Substitutions in a nanobody directed at a bacterial Smr domain

A tyrosine projects from a strand of the target, a bacterial Smr domain-containing protein, next to a helix that carries both acidic and aliphatic side chains. Together, strand and helix form the site examined here. None of the binders has been made or assayed, and all structures and binding effects are computed.

Target sequence: MKLKKLDLHGIKHQEVDRMVENFIFLNQADVPLEIVCGNSQRMIDLVIEVLIRVECQDYEQIRFGTVIIRKL

Starting nanobody: QVQLQESGGGLVQAGGSLRLSCAASGSILSNDTVGWYRQAPGKQREFVAISLTERTLYAGSVKGRFTISRDNAKNTVYLQMNSLEPEDTAVYYCNVNNPYGNYWGQGTQVTVSA

The predicted pose of the binder on its target:
């Protein structure tokens, strides 16, 4: 099964908040969702900050730099 | 594969302090996300504190009173809770998130009496 995916490669850190929030808002009925952060711990942390702010109930990394949102 | 065991909960009077501990069965790495959540009866689980690589976040209701910390040598995460209020009464859960998954402890009860 193919998950809906947001790929953050090449995205500037200042745009991450908006892009991740929009992705979640538009696709929240379609969990699980995939967010690809790349090889950057900084990007992973920025995504997690958004997940905390939107009160995500269940997320996990399946490998370094890939976050799955399982329940919003 | 990480197992988490909370301890340090109990009954305390308002204005008091408690320190919660969370022992991990494996290594907690510096870039693992660790945190504390709580759930009061009849309410949804809520965020309390989270330690990211370079930032620590707190829920507004606990900021200035609670402090999350780590002890790398003991694979242990702490929550120091000061100036406790009856509204802090809840089951407190430890959480670790890393490339292998999202792990939760079983919780420890904190009860703050007036």
């Amino acid at each position: 099964m193919k998950l809906k995916k947001l790929d953050l490669h090449g995205i500037k850190h200042q745009e991450v908040d908006r892009m991740v929030e929009n992705f979640i808002f538009l696709n929240q009925a379609d969990v699980p969702l995939e967010i690809v952060c790349g090889n950057s711990q900084r990007m992973i942390d920025l995504v997690i900050e958004v997940l905390i702010r939107v009160e995500c109930q269940d997320y996990e990394q399946i490998r370094f730099g890939t976050v799955i949102i399982r329940k919003l | 594969q990480v197992q988490l065991q909370e301890s340090g909960g109990g009954l305390v009077q308002a204005g008091g302090s408690l320190r919660l501990s969370c022992a991990a069965s494996g290594s907690i790495l510096s870039n693992d996300t660790v945190g504390w959540y709580r759930q009061a009866p009849g309410k949804q689980r809520e965020f309390v504190a989270i330690s990211l690589t370079e930032r620590t976040l707190y829920a507004g209701s606990v900021k200035g009173r609670f402090t999350i910390s780590r002890d790398n040598a003991k694979n242990t995460v702490y929550l120091q809770m000061n100036s406790l209020e009856p509204e802090d009464t809840a089951v407190y859960y430890c959480n670790v998130n890393n490339p292998y998954g999202n792990y939760w402890g079983q919780g420890t009860q904190v009860t703050v009496s007036a």

Numbering is sequential along each chain and follows no antibody scheme. In the starting model, the binder's CDR3 meets the tyrosine, target Y59, and its neighbors out to F64. CDR1 and CDR2 face target Q41, D45, I48 and E49 on the helix, while binder F47 and I50 cover target I52. Each round is built on, and compared with, the best design so far, called the template.

1. In terms of binding, I28L/N97K/N98K presumably makes the nanobody far inferior to the template. The variant cannot be placed reliably on the target. In CDR3, N97 had hydrogen-bonded to the target's Y59 backbone and Q61, whereas N98 only grazed Q61, and I28 in CDR1 had no lasting contact. Losing the N97 bonds may contribute, but the substitutions cannot be separated.

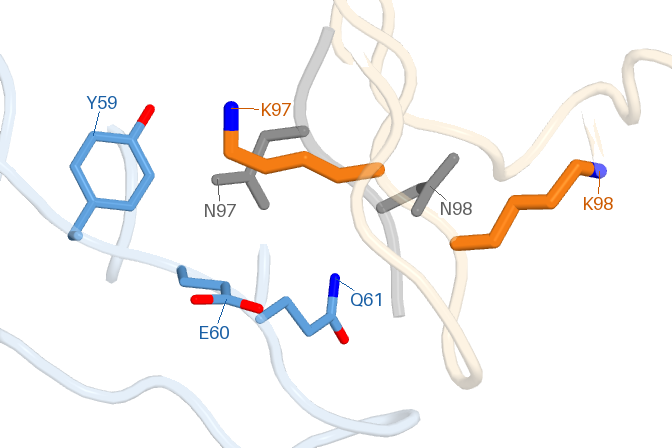
N97K and N98K near target Y59, E60 and Q61, with old side chains in gray, new ones in orange and target residues in blue. The close-ups each come from a single predicted structure, whose polar contacts are dashed; the description keeps to bonds found in a majority of the models.

2. L57H/N97W/N102V is predicted to be strongly unfavorable, and again no dependable complex emerges. L57 in CDR2 had rested against target E49. Both CDR3 asparagines had bonded to the backbone of target Y59, and neither bulky tryptophan nor nonpolar valine reproduces their amide chemistry.

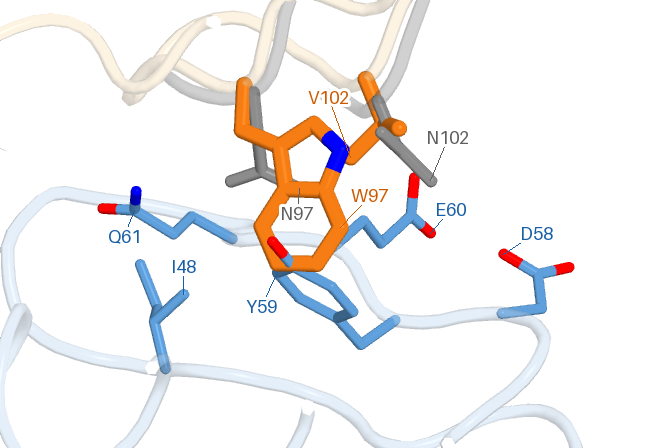
N97W and N102V overlaid on the template pose, near target Y59, E60 and Q61.

3. Judged against the template, L29S/T33S confers improved predicted binding. Both positions lie in CDR1. Residue 29 has no persistent target contact before or after, and S33 only brushes target I48, where threonine had sat firmly. The contacts therefore do not explain the gain. Both serines enter the template.

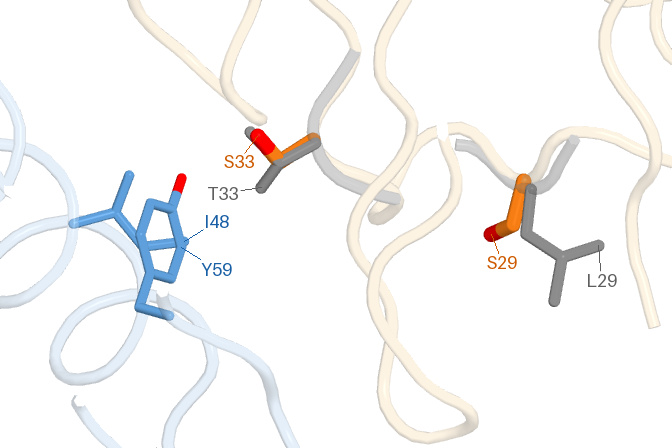
T33S and L29S, shown with target I48 and Y59.

4. R55K/N97K probably yields a much worse binder, with no trustworthy pose. R55 in CDR2 had formed a salt bridge with target E49, and N97 had lain against target Y59 while bonding to Q61. Lysine conserves the charge at 55, so position 97 is the likelier, though unproven, source of difficulty.

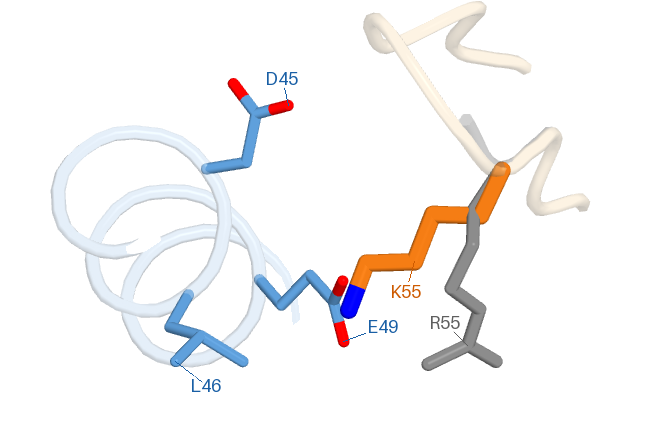
R55K overlaid on the template pose, near target D45, L46 and E49.

5. The computed effect of T53Y/P99I is highly unfavorable, and the binding mode is unresolved. T53 in CDR2 had bonded to target D45 through both backbone and side chain. P99 in CDR3 had met target F64 and made a main-chain bond with R63. Tyrosine may hold its hydroxyl too far out, and isoleucine lacks the ring by which proline constrains a loop.

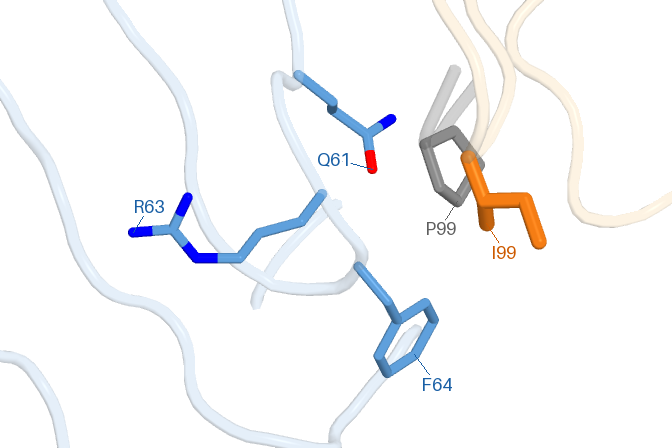
P99I overlaid on the template pose, near target Q61, R63 and F64.

6. With L52Y/N97R, the nanobody is expected to bind far more weakly than the template. No convincing arrangement is found. L52 in CDR2 had nestled among target D45, I48 and E49, where an aromatic ring may not fit, and arginine replaces the short amide that bonded to target Q61.

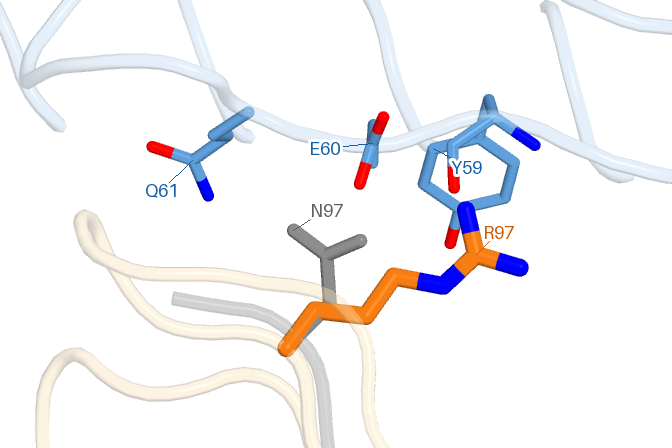
N97R overlaid on the template pose, near target Y59, E60 and Q61.

7. N31T/R55K is modelled as favorable for binding. T31 in CDR1 lies against target Q41 and keeps the backbone hydrogen bond that asparagine made, while K55 preserves the salt bridge to target E49. With the contacts unchanged, the source of the gain is unclear, but lysine is evidently acceptable at 55. Both substitutions are carried forward.

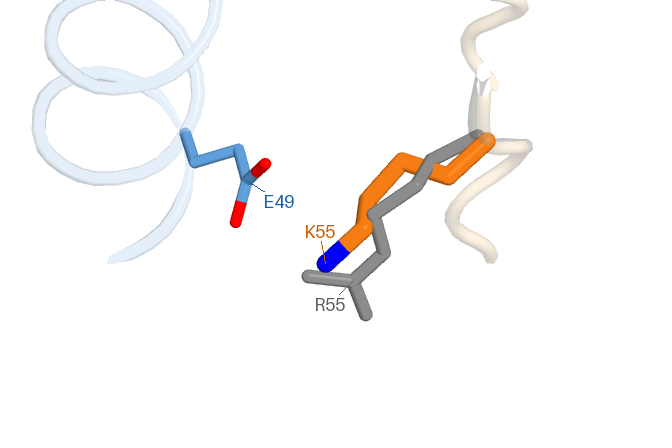
R55K beside target E49.

8. Relative to the template, N97K/N98K is predicted to diminish binding greatly. The complex is poorly defined, as in round 1, although I28 is now untouched. Exchanging the amides beside target Y59 and Q61 for long cationic side chains thus suffices to unsettle the model in this version of CDR3.

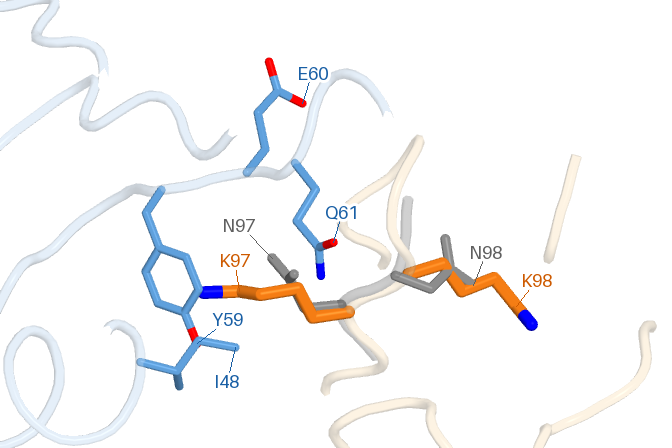
N97K and N98K overlaid on the template pose, near target Y59, E60 and Q61.

9. N97K/Y100G probably gives a worse binder, although a pose is obtained. K97 lies against target Y59 without the hydrogen bonds of asparagine, and G100 gives up the faint contact that tyrosine had with target Q61. Binder N102 loses its hold on the target's Y59 backbone and E60. New contacts of binder L57 with target I52, and binder P99 with target Q61, apparently do not compensate.

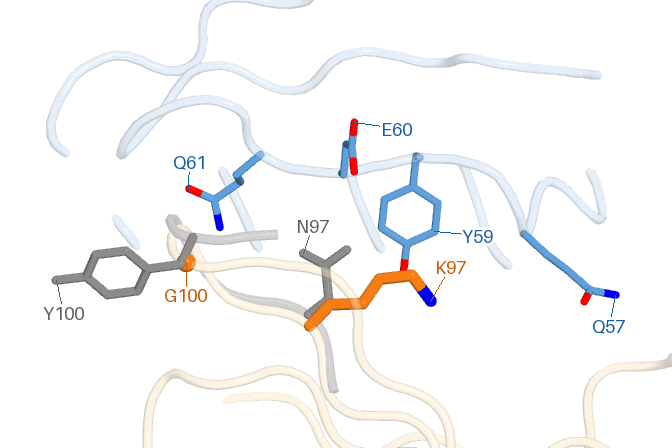
N97K and Y100G near target Q57, Y59, E60 and Q61.

10. The prediction for P99S/Y100N is strongly unfavorable, with no reliable placement. Y100 had been marginal at target Q61, but P99 had rested on target F64. Serine offers that aromatic ring little nonpolar surface and may loosen the loop. Both variants lacking this proline have fared badly, though each has another substitution.

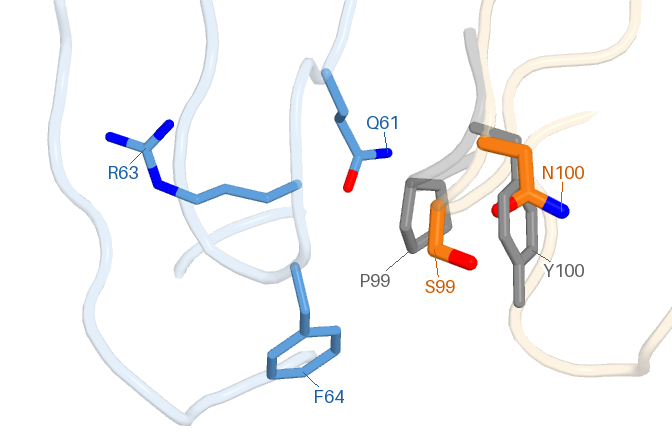
P99S and Y100N overlaid on the template pose, near target Q61, R63 and F64.

11. S33T/L57I presumably leaves the binder far inferior to the template. The nanobody adopts a different pose: I57 meets target F25 and V54 instead of E49, and residue 33 moves from the fringe of target I48 and Y59 to graze Q28. Both new side chains are beta-branched, but the contacts do not show why such modest changes displace the binder.

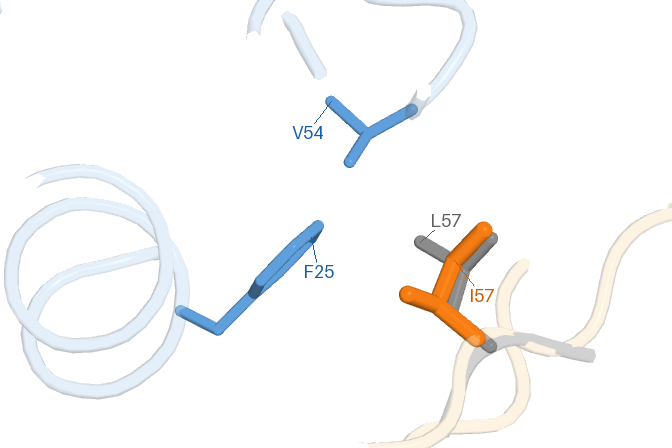
L57I near target F25 and V54, with the previous binder overlaid on the new pose.

12. K55R/N98K is computed to be unfavorable. Arginine keeps the salt bridge with target E49, and K98 remains peripheral to target Q61. The losses occur elsewhere, as binder T31 leaves target Q41 and binder N97 no longer lies against target Y59. A small shift of the whole binder may be responsible.

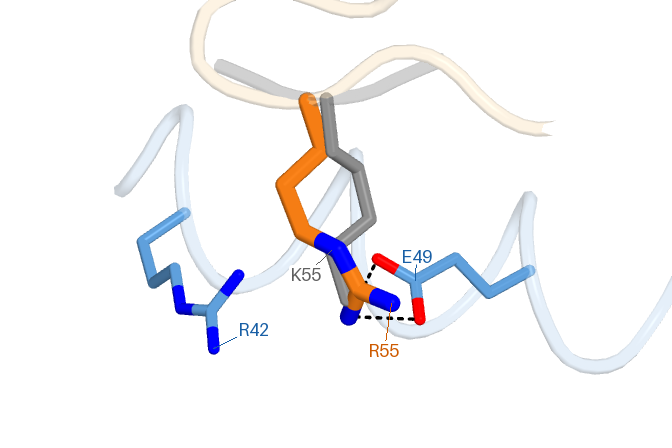
K55R near target R42 and E49.

13. Compared with the template, S33I/K55R confers much weaker modelled binding. I33 presses against target I48, and R55 retains the salt bridge to target E49 but not the close packing. Binder Y37 gains contact with target I52, and binder P99 a main-chain bond to target R63. These additions do not explain the decline, and they show that a fuller interface need not be a better one.

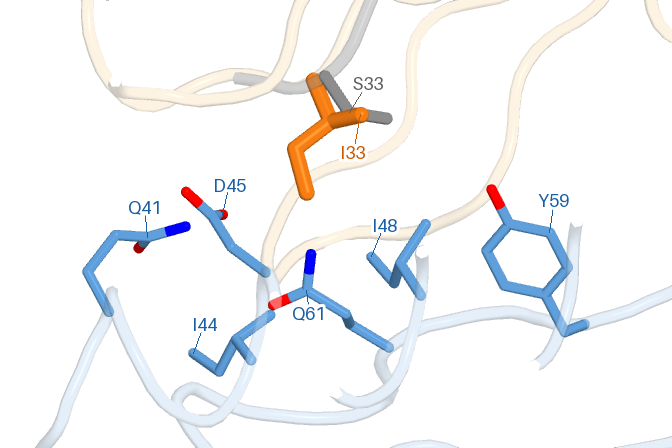
S33I among target Q41, D45, I48 and Y59.

14. T31N/S33T is likely a far worse binder, for which no pose can be trusted. T31 had engaged target Q41, and S33 had skimmed target I48 and Y59. Both replacements are residues of the starting design, so their effect seems to depend on the substitutions made since.

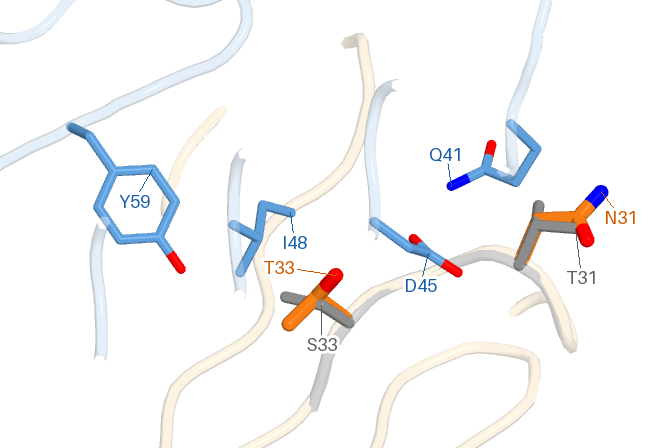
T31N and S33T overlaid on the template pose, near target Q41, D45, I48 and Y59.

15. The expected effect of K55N/N97A/G101T is highly unfavorable, and the complex is indeterminate. Asparagine removes the charge that paired with target E49, alanine cannot supply the bonds to target Y59 and Q61, and threonine adds bulk where CDR3 passes target E60 and Q61. Any of these could contribute.

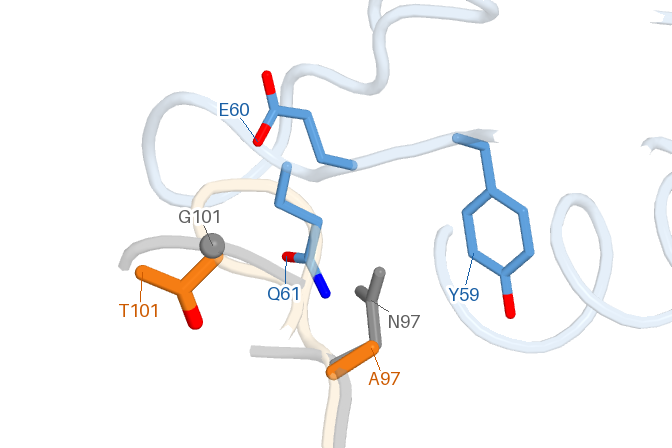
N97A and G101T overlaid on the template pose, near target Y59, E60 and Q61.

16. T31S/N102D presumably makes binding much poorer than in the template. S31 retains only a slight contact with target Q41. D102 leaves the target's Y59 backbone and E60 for Q61, perhaps because aspartate lacks a side-chain hydrogen donor and is repelled by the glutamate. Binder S33 gains bonds to target Q41 and D45, and binder Y37 to target Y59. However, binder L52 loses target I48 and E49, and binder N97 no longer rests on Y59.

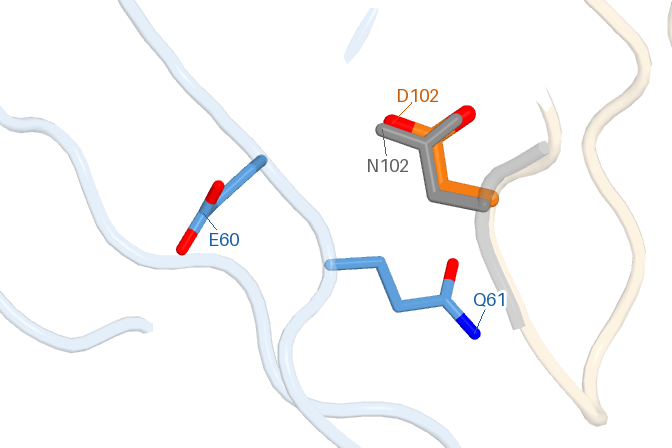
N102D near target E60 and Q61, with the previous binder overlaid on the new pose.

17. Y100W/G101D is predicted to be very unfavorable, and no credible pose results. Both original residues had only skirted target Q61, with G101 also close to E60. A larger ring may crowd the strand, and aspartate would bring a negative charge near that glutamate.

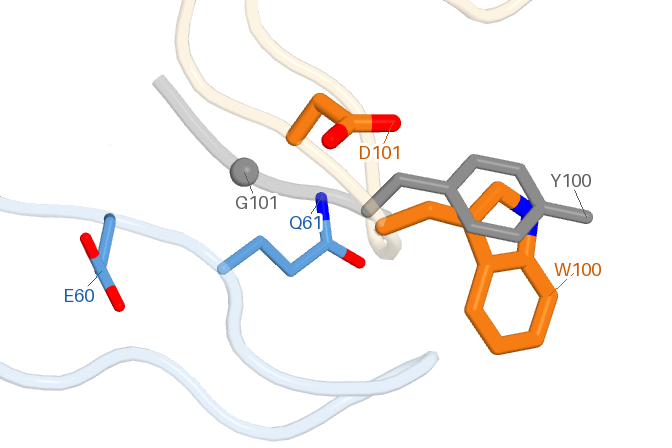
Y100W and G101D near target E60 and Q61.

18. Set against the template, L57R/N98T/Y100K confers greatly diminished predicted binding, with the orientation left uncertain. L57 had lain against target E49, while N98 and Y100 were at the margin of target Q61. Arginine might complement the glutamate, but no benefit is apparent in this combination.

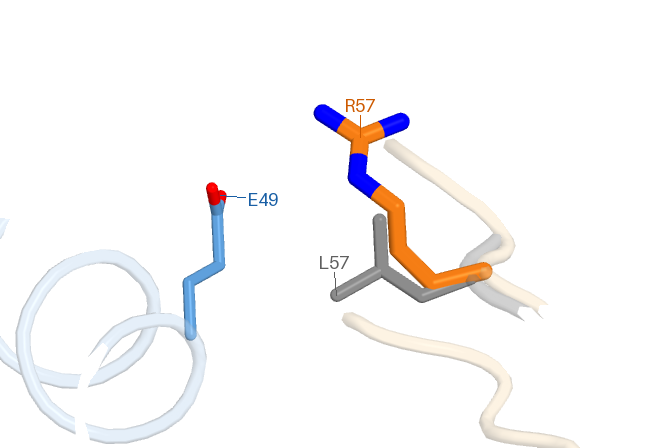
L57R overlaid on the template pose, beside target E49.

19. N97K/N98K/Y100G probably produces a better binder. K97 rests on target Y59 without the former hydrogen bonds, K98 still only grazes target Q61, and G100 forms a main-chain hydrogen bond with Q61. Binder P99 gains target Q61 and R63, and binder L57 gains target I52, although binder L52 loses target E49 and binder N102 its bond to Y59. The sequence differs from round 8 only by Y100G and from round 9 only by N98K, so each helps in the presence of the other substitutions. Glycine plausibly lets the loop approach the strand, while K98 may favor that conformation indirectly. All three are retained.

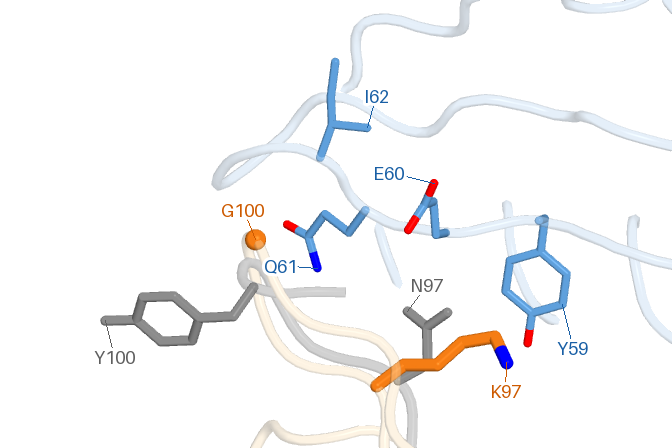
N97K and Y100G near target Y59, E60, Q61 and I62.

The best design overall is that of round 19, carrying L29S/N31T/T33S/R55K/N97K/N98K/Y100G. Its interface is modelled with confidence, and it is predicted to bind far better than the starting nanobody.

Final sequence: QVQLQESGGGLVQAGGSLRLSCAASGSISSTDSVGWYRQAPGKQREFVAISLTEKTLYAGSVKGRFTISRDNAKNTVYLQMNSLEPEDTAVYYCNVKKPGGNYWGQGTQVTVSA

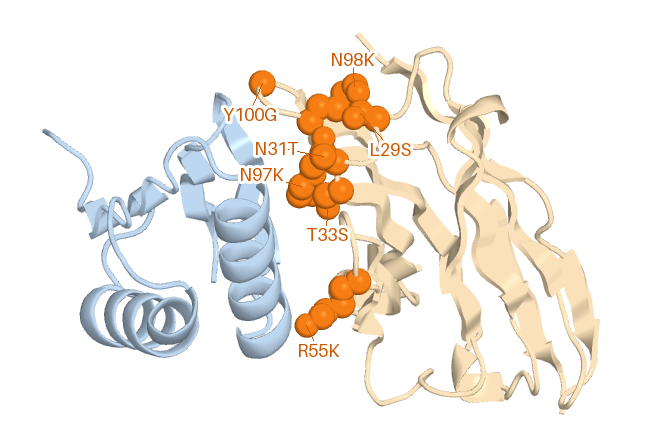
The final complex, with the target in pale blue, the binder in pale orange and side chains that differ from the start as orange spheres.

Along the target helix, the predictions favor aliphatic or aromatic cover for I48 and I52, supplied by binder F47, I50, L52 and L57. They also favor a short hydroxyl side chain at binder 53 for target D45, and a cation at binder 55 for target E49, with lysine in the better designs. In CDR1, T31 against target Q41 accompanies a small S33. Most of these preferences are inferred from combined substitutions.

Along the strand, the predictions favor K97 against target Y59, P99 across target Q61, R63 and F64, and G100 bonded backbone to backbone with Q61, with neutral N102 beside target E60. K97, K98 and G100 are best taken together, since either pair tested is predicted to weaken binding. The models also argue against replacing P99, enlarging binder positions 33, 52 or 53, and placing acidic residues near target E60.